A protein surface that mixes oily side chains with charged ones poses a double problem: a binder must cover the nonpolar atoms without leaving the nearby charges deprived of both water and a partner. The target here, an AraC family transcriptional regulator from Eubacteriales, offered such a site, with phenylalanines and methionines lying close to arginines and glutamates. All structures and outcomes below were computed by a structure prediction model rather than measured, so real binding may differ.

The target sequence was: MAIFVASGATAGMSMEVFEAMQFISRNVCEPIRVGDVAEAIHKSRSYLTKKFKQELGFEVSSFIMRCKLEEAKSLLTYTDKSLSEISSYLCFSSQAYFQNVFKKQQKITPLQYRKTTQILN

The starting design was an 88-residue minibinder: QPLSIEDAAEEAFEKFDRKVKGSKDPEAAPRAALADLFIFVQRFSEGGLPEEAREVLEALYRHIERRYPGNKEAQDFLASLRRYFFSQ

Here is the predicted structure of the unmutated complex.
């Protein structure tokens, strides 16, 4: 285990991609653009998109969406915010778009998700 | 009642495990599942519980080692998280 950690600098995730992931996860309430992420890690947009896809196998924009949807799940479970308020808080372009991407990821609607997680309380 | 550290780690692992096992794309699904584990650990860490975040990450590492003993990609990813979150 320690040997993998010592040699993992070339086999694991780069510091730049880690920092990009961290910036995104900390800023889900903002209208995050790929350029903003690149600026935060002091790299070009092109460098970031190539490196991120190379190491993680998916797009920077996809990870931004995943982070926002995880926050949405928390808001659905622990608050009484309306779907409109959640959509606005997370900077989705519309409530309809938020509901569609949420259902695509979770296989159920945000309202169904809320009913399930709050019923256990 | 807040989940215990071990319960939180087991729940995160079982979600990861189901996503990997249910996948039709064995290369893409593990990376997406690992990204979800990053999000879980990061959110736990931002809750102001850095010692508990370390314990959660170590528990996840043990679960992945037990269930996927030959999966070097998952092990290397979690080792990177350990290194970067809790640094030298």
């Amino acid at each position: 285990m320690a040997i993998f950690v010592a040699s993992g600098a070339t086999a694991g995730m780069s510091m730049e991609v880690f920092e990009a992931m961290q910036f995104i996860s900390r800023n889900v309430c903002e209208p995050i653009r790929v350029g903003d992420v690149a600026e935060a890690i002091h790299k070009s947009r092109s460098y970031l998109t190539k490196k991120f896809k190379q190491e993680l196998g998916f797009e920077v924009s996809s990870f931004i969406m995943r982070c926002k949807l995880e926050e949405a799940k928390s808001l659905l479970t622990y608050t009484d915010k309306s779907l409109s308020e959640i959509s606005s808080y997370l900077c989705f372009s519309s409530q309809a778009y938020f509901q569609n991407v949420f259902k695509k990821q979770q296989k159920i609607t945000p309202l169904q998700y809320r009913k399930t997680t709050q019923i256990l309380n | 009642q807040p989940l215990s550290i071990e319960d939180a780690a087991e729940e995160a692992f079982e979600k990861f495990d189901r996503k990997v096992k249910g996948s039709k794309d064995p290369e893409a699904a593990p990376r997406a599942a690992l990204a979800d584990l990053f999000i879980f650990v990061q959110r736990f860490s931002e809750g102001g519980l850095p010692e508990e975040a370390r314990e959660v990450l170590e528990a996840l590492y043990r679960h992945i080692e037990r269930r996927y003993p030959g999966n070097k990609e998952a092990q290397d990813f979690l080792a990177s998280l350990r290194r970067y979150f809790f640094s030298q």

The binder met the target mainly through two helices. On helix 2, Ala35, Phe38 and Ile39 lay against a surface that included the target's Phe18, Phe58 and Phe63, while Asp36, Arg43 and Glu46 formed salt bridges. Helix 4 ran along the target loop around Met13 and also reached Phe18. Each round made one change to the current lead, the best design up to that point.

Round 1 made the change A32L in helix 2, and predicted binding was improved. The binder's Ala32 had only grazed the target's Phe58 and Arg66, whereas leucine packed against both. An arginine has a hydrocarbon stem beneath its charged tip, so it can share a nonpolar neighbour with an aromatic ring. The longer side chain probably filled space that the methyl group had left open. This design became the current lead, and Leu32 was carried forward.

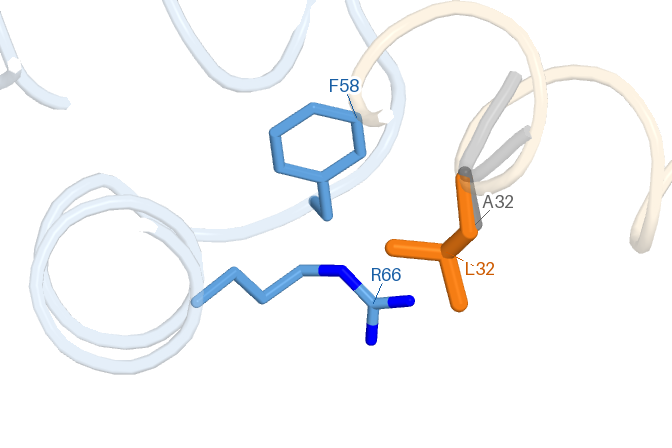
The A32L change is shown with the old side chain in gray, the new one in orange, and the target's Phe58 and Arg66 in blue. Only one of the repeated predictions is pictured each time, with dashes for its possible hydrogen bonds; the description keeps to bonds found in a majority of the models.

Round 2 tried the same substitution one helical turn along, A35L, and the modelled interaction became much weaker. The binder's Ala35 already rested against the target's Phe58 and Phe63. Leucine kept both neighbours and added the target's Leu56, but an extra contact need not mean a better fit. A likely explanation was that alanine filled the available room and leucine crowded it. Ala35 was retained.

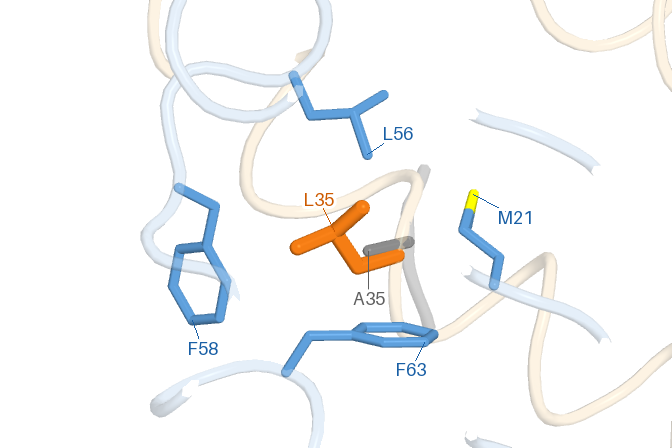
The A35L change is shown with the target's Met21, Leu56, Phe58 and Phe63.

In round 3, the predicted effect of D36Q in helix 2 was strongly negative. The binder's Asp36 had formed a salt bridge with the target's Arg66, and with glutamine there the binder could no longer be placed with confidence. Glutamine can make hydrogen bonds, but it is longer and uncharged, which suggested that the lost charge pair mattered.

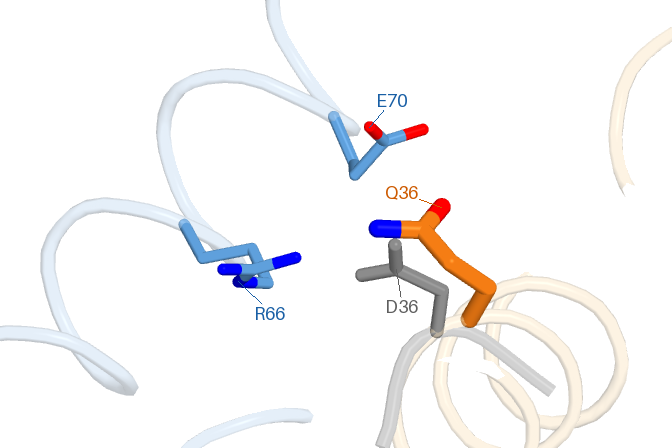
The D36Q change appears beside the target's Arg66 and Glu70.

Round 4 introduced R31G in helix 2 and gave a poorer predicted binder. The binder's Arg31 had lain against the target's Leu56 and Gly57, while glycine hardly reached Leu56 and Phe58. Elsewhere, the binder's Glu73 gained contact with the target's Phe4, and its Tyr84 lost contact with the target's Met13. Removing the side chain probably cost packing, and glycine may also have loosened the helix.

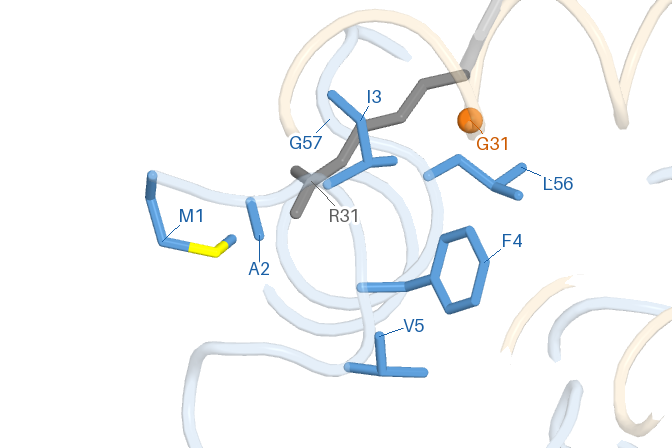
The R31G change is drawn with the target's Leu56, Gly57 and N-terminal residues, including Phe4.

With D36L in round 5, predicted binding was greatly reduced. Leucine branches much as aspartate does, but it could not replace the salt bridge to the target's Arg66, and no reliable arrangement of the complex emerged. Since a polar and a nonpolar replacement had both fared badly, the negative charge seemed to be the important property of the binder's Asp36.

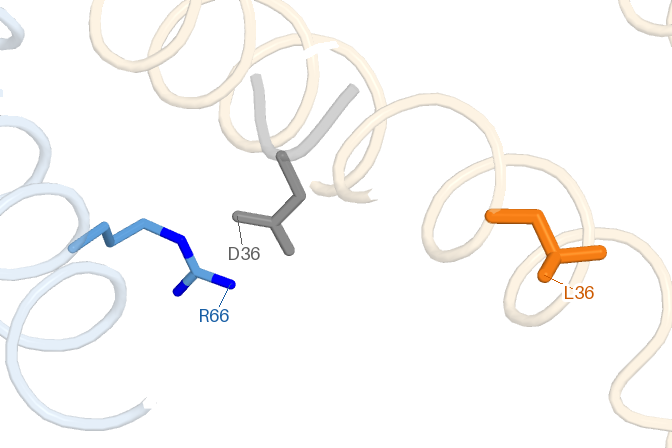
The D36L variant is laid onto the earlier design's pose, next to the target's Arg66.

Round 6 moved to helix 4 with D76Y, which was a far poorer predicted binder than the current lead. Both aspartate and tyrosine touched the target's Ala11, so the contacts did not explain the loss. The large ring found no additional partner along this loop, and the binder kept Asp76.

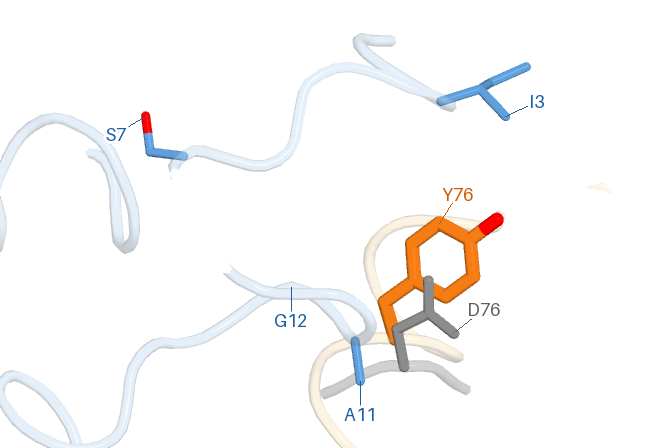
The D76Y change is shown with the target's Ile3, Ser7, Ala11 and Gly12.

Round 7 tested R31H, and the modelled interaction became weaker. Histidine kept the arginine's contacts with the target's Leu56 and Gly57 and added Ser7 and Phe58. The binder's Phe16, Asn71 and Glu73 also came against the target's Phe4. These gains left the result unexplained, although a short, mostly neutral ring may have been a poor substitute for the reach and charge of arginine.

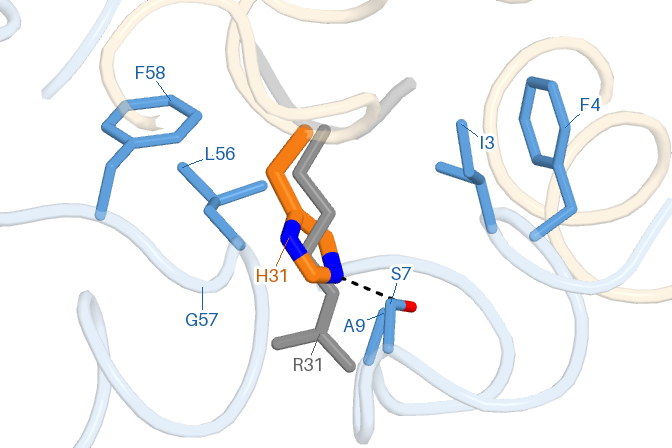
The R31H change appears among target residues including Phe4, Ser7, Leu56, Gly57 and Phe58.

The change in round 8, F77L in helix 4, had a large negative effect on predicted binding. The binder's Phe77 had packed against the target's Met13, but leucine only brushed Ser7 and Thr10. The binder also shifted on the target, and its Lys15 lay near the target's Lys73, a pairing of like charges. Methionine packs well against aromatic rings, so the broad face of phenylalanine may have helped to hold helix 4 in position.

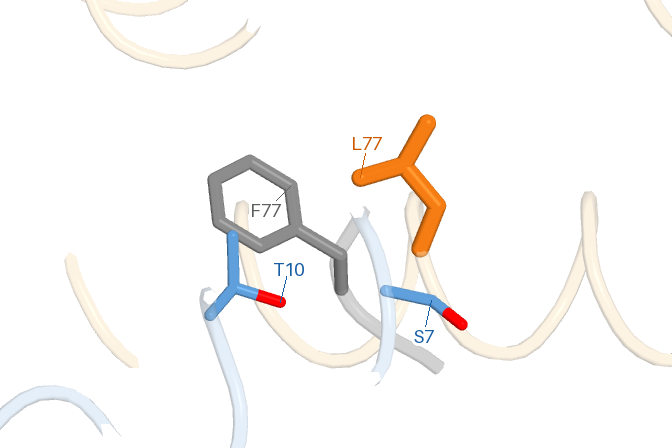
The F77L change is shown with the old binder laid onto the new pose, near the target's Ser7 and Thr10.

In round 9, R43Y in helix 2 sharply reduced predicted binding. The binder's Arg43 had rested against the target's Glu70 and formed a salt bridge with Glu71, whereas tyrosine found no consistent partner. Adjacent glutamates make an acidic patch that suits a long, flexible cation, and a neutral ring presumably could not fill that role.

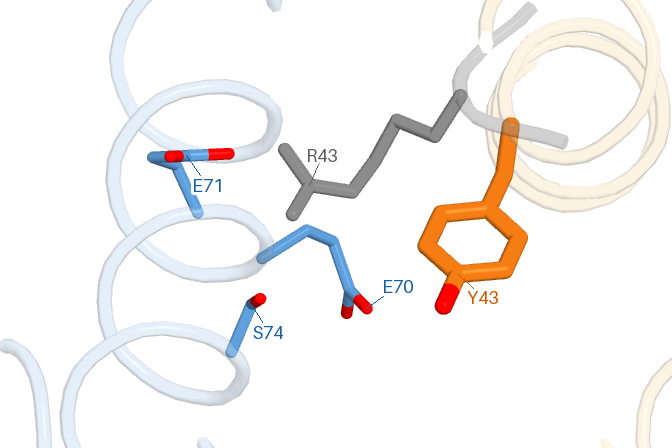
The R43Y change is drawn with the target's Glu70, Glu71 and Ser74.

Round 10 reversed a charge on helix 2 with E46R, and the result was a much poorer predicted binder. The binder's Glu46 had paired with the target's Arg26, while the new arginine paired with the target's Glu71 in a shifted complex. The binder's Gln42 lost its hydrogen bond to the target's Gln22, its Leu81 left the target's Phe18, and its Lys15 approached the target's Lys73. The new salt bridge apparently came at the expense of alignment across the interface.

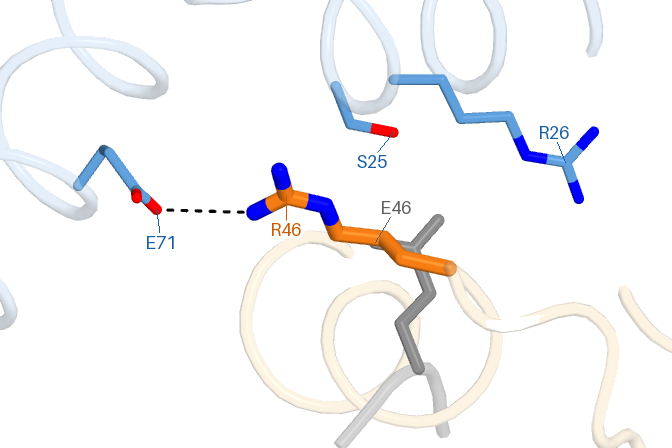
The E46R change is shown with the target's Ser25, Arg26 and Glu71.

Round 11 placed L81Q in helix 4, and the modelled interaction weakened greatly. The binder's Leu81 had sat against the target's Phe18, and the variant had no trustworthy position on the target. Glutamine is similar to leucine in size, so polarity was the likelier cause. An amide pressed against a phenyl ring gives up hydrogen bonds to water and receives little in return.

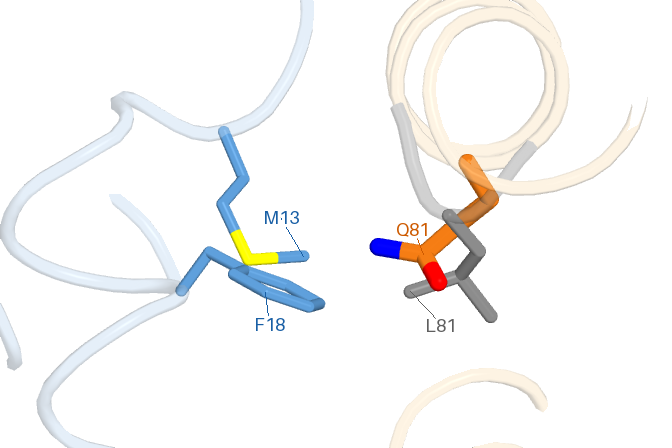
The L81Q variant is laid onto the earlier design's pose, with the target's Met13 and Phe18.

For F77Y in round 12, the predicted effect was negative. Tyrosine preserved the contact with the target's Met13, added Gly12 and Leu56, and made a hydrogen bond to the backbone of the target's Glu55. Meanwhile, the binder's Leu81 gained contact with that methionine and its Tyr84 lost it. The new hydrogen bond may not have repaid the cost of accommodating a hydroxyl group. The loss was smaller than with leucine, consistent with a preference for an aromatic ring, but Phe77 stayed.

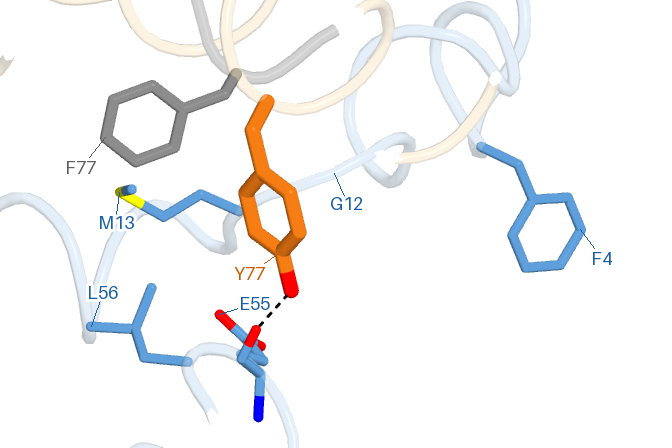
The F77Y change appears with the target's Phe4, Gly12, Met13, Glu55 and Leu56.

Round 13 added a hydroxyl group on helix 2 through F38Y, and predicted binding fell steeply. The binder's Phe38 had been surrounded by the target's Phe18, Met21, Gln22 and Phe63. With tyrosine, the placement of the binder became uncertain. Such an enclosed, largely nonpolar site probably had little tolerance for a polar group at the tip of the ring.

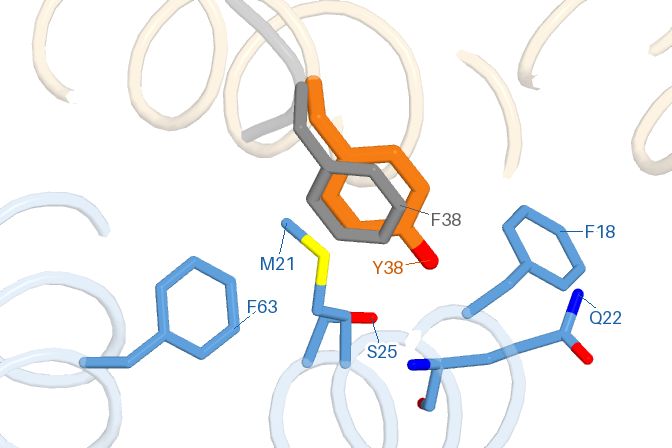
The F38Y change is shown among the target's Phe18, Met21, Gln22, Ser25 and Phe63.

In round 14, I39A in helix 2 made the modelled interaction far weaker. The binder's Ile39 had reached the target's Phe63, Arg66, Cys67 and Glu70, and the alanine variant gave no dependable model of the complex. Trimming the side chain probably left a gap where the aromatic patch met the charged residues. Alanine suited binder position 35, yet one turn away it seemed too small.

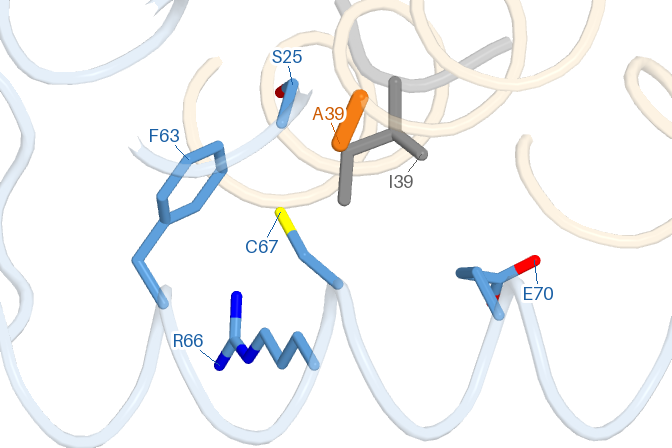
The I39A change is drawn with the target's Ser25, Phe63, Arg66, Cys67 and Glu70.

Round 15 examined R31T, whose predicted effect was strongly negative. Threonine touched the target's Gly57 and Phe58, where arginine had touched Leu56 and Gly57. The binder's Arg43 gained a hydrogen bond to the backbone of the target's Glu70, but its Lys15 came close to the target's similarly charged Lys73. Glycine, histidine and threonine are all shorter than arginine, lack its steady charge and favor helices less, so any of these differences could have contributed.

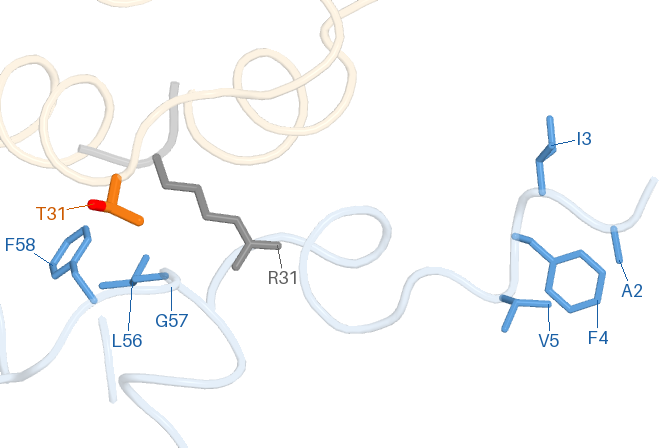
The R31T change is shown with target residues including Phe4, Leu56, Gly57 and Phe58.

F38E, in round 16, produced a far poorer predicted binder. The ring that had nestled among the target's Phe18, Met21, Gln22 and Phe63 was gone, and the two proteins could not be fitted together with confidence. Burying a carboxylate without a countercharge is costly. Together with the tyrosine result, this suggested that the pocket called for a wholly nonpolar side chain.

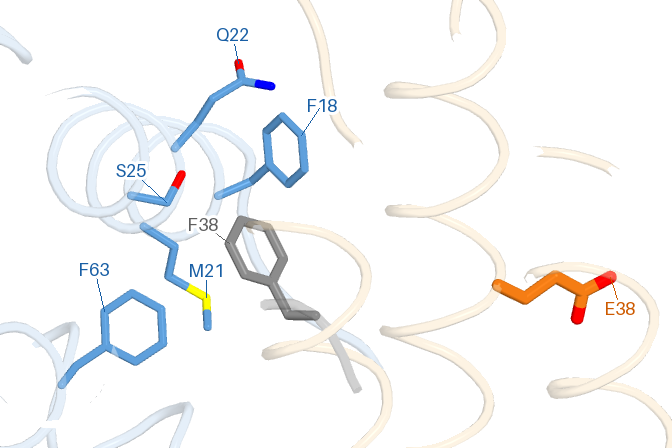
The F38E variant is laid onto the earlier design's pose, among the target's Phe18, Met21, Gln22, Ser25 and Phe63.

Round 17 made the change E73L in helix 4, and the modelled interaction became stronger. Glutamate and leucine each made only glancing contact with the target's Phe4, so the contacts offered no clear reason. Leucine may have been a more compatible neighbour for that ring, or it may have steadied the binder's own helix. The variant became the current lead, carrying Leu73 forward along with Leu32.

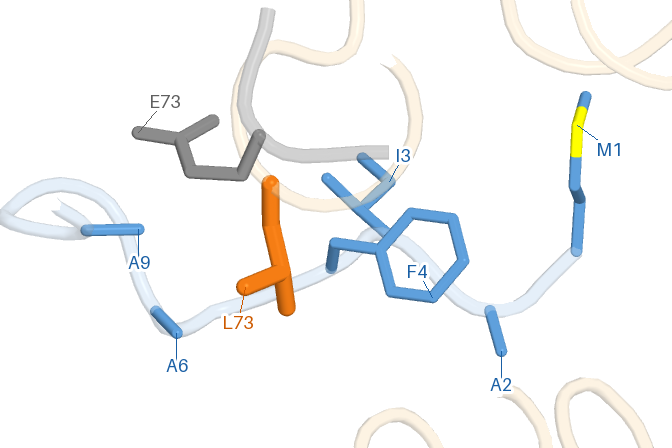
The E73L change appears beside the target's N-terminal residues, including Ile3, Phe4 and Ala6.

Round 18 tried E46N, and predicted binding was reduced. The salt bridge from the binder's Glu46 to the target's Arg26 gave way to marginal contact with Ser25 and Arg26. A new hydrogen bond between the binder's Arg43 and the target's Ser74 evidently did not compensate. Neutralizing this position was a milder setback than reversing its charge had been, as would be expected if attraction to the target's arginine mattered.

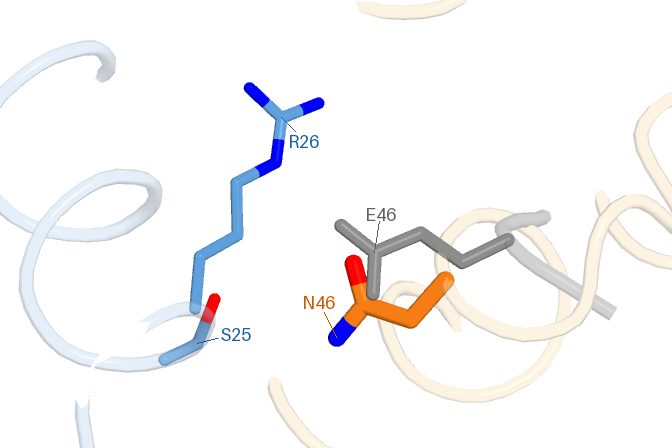
The E46N change is shown with the target's Ser25 and Arg26.

In round 19, Y84F in helix 4 left predicted binding essentially unchanged. The binder's Tyr84 had made hydrogen bonds to the backbone of the target's Met13 and Met15. Phenylalanine lost these bonds and the packing against Met13, but still lay against the target's Ser14, Met15 and Phe18. The ring therefore seemed to supply most of the benefit, perhaps because the hydrogen bonds merely replaced those available from water. With no clear gain, the current lead kept Tyr84.

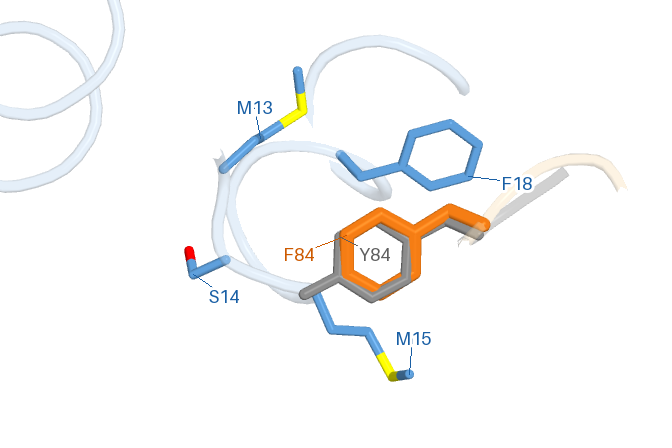
The Y84F change is drawn with the target's Met13, Ser14, Met15 and Phe18.

The best design overall was the one from round 17, which combined A32L and E73L. It was a far better predicted binder than the starting design, and its interface was modelled with confidence.

Its sequence was: QPLSIEDAAEEAFEKFDRKVKGSKDPEAAPRLALADLFIFVQRFSEGGLPEEAREVLEALYRHIERRYPGNKLAQDFLASLRRYFFSQ

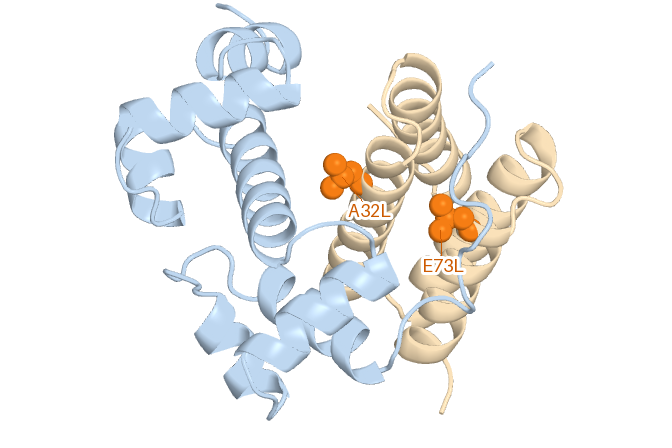
The whole final complex is shown with the target in pale blue, the binder in pale orange, and the side chains that differ from the start as orange spheres.

For this target, the predictions favored a closely fitted nonpolar core on binder helix 2. That meant phenylalanine at position 38 for the pocket lined by the target's Phe18, Met21 and Phe63, a bulky aliphatic residue such as isoleucine at 39, a small alanine at 35, and leucine at 32 to reach the target's Phe58 and Arg66. Around this core they favored complementary charges, with the binder's Asp36, Arg43 and Glu46 facing the target's Arg66, Glu71 and Arg26, respectively. Arginine was also preferred to every alternative tried at binder position 31.

On helix 4, the predictions favored phenylalanine at 77 against the target's Met13, leucine at 81 against the target's Phe18, and an aromatic ring at 84, with or without a hydroxyl group. Leucine at 73 and aspartate at 76 were preferred for reasons the contacts did not reveal. The changes to avoid, by these predictions, were polar groups at binder positions 38, 77 and 81, added bulk at 35, lost bulk at 39 or 77, and removal or reversal of the paired charges, even when the replacement made new contacts of its own.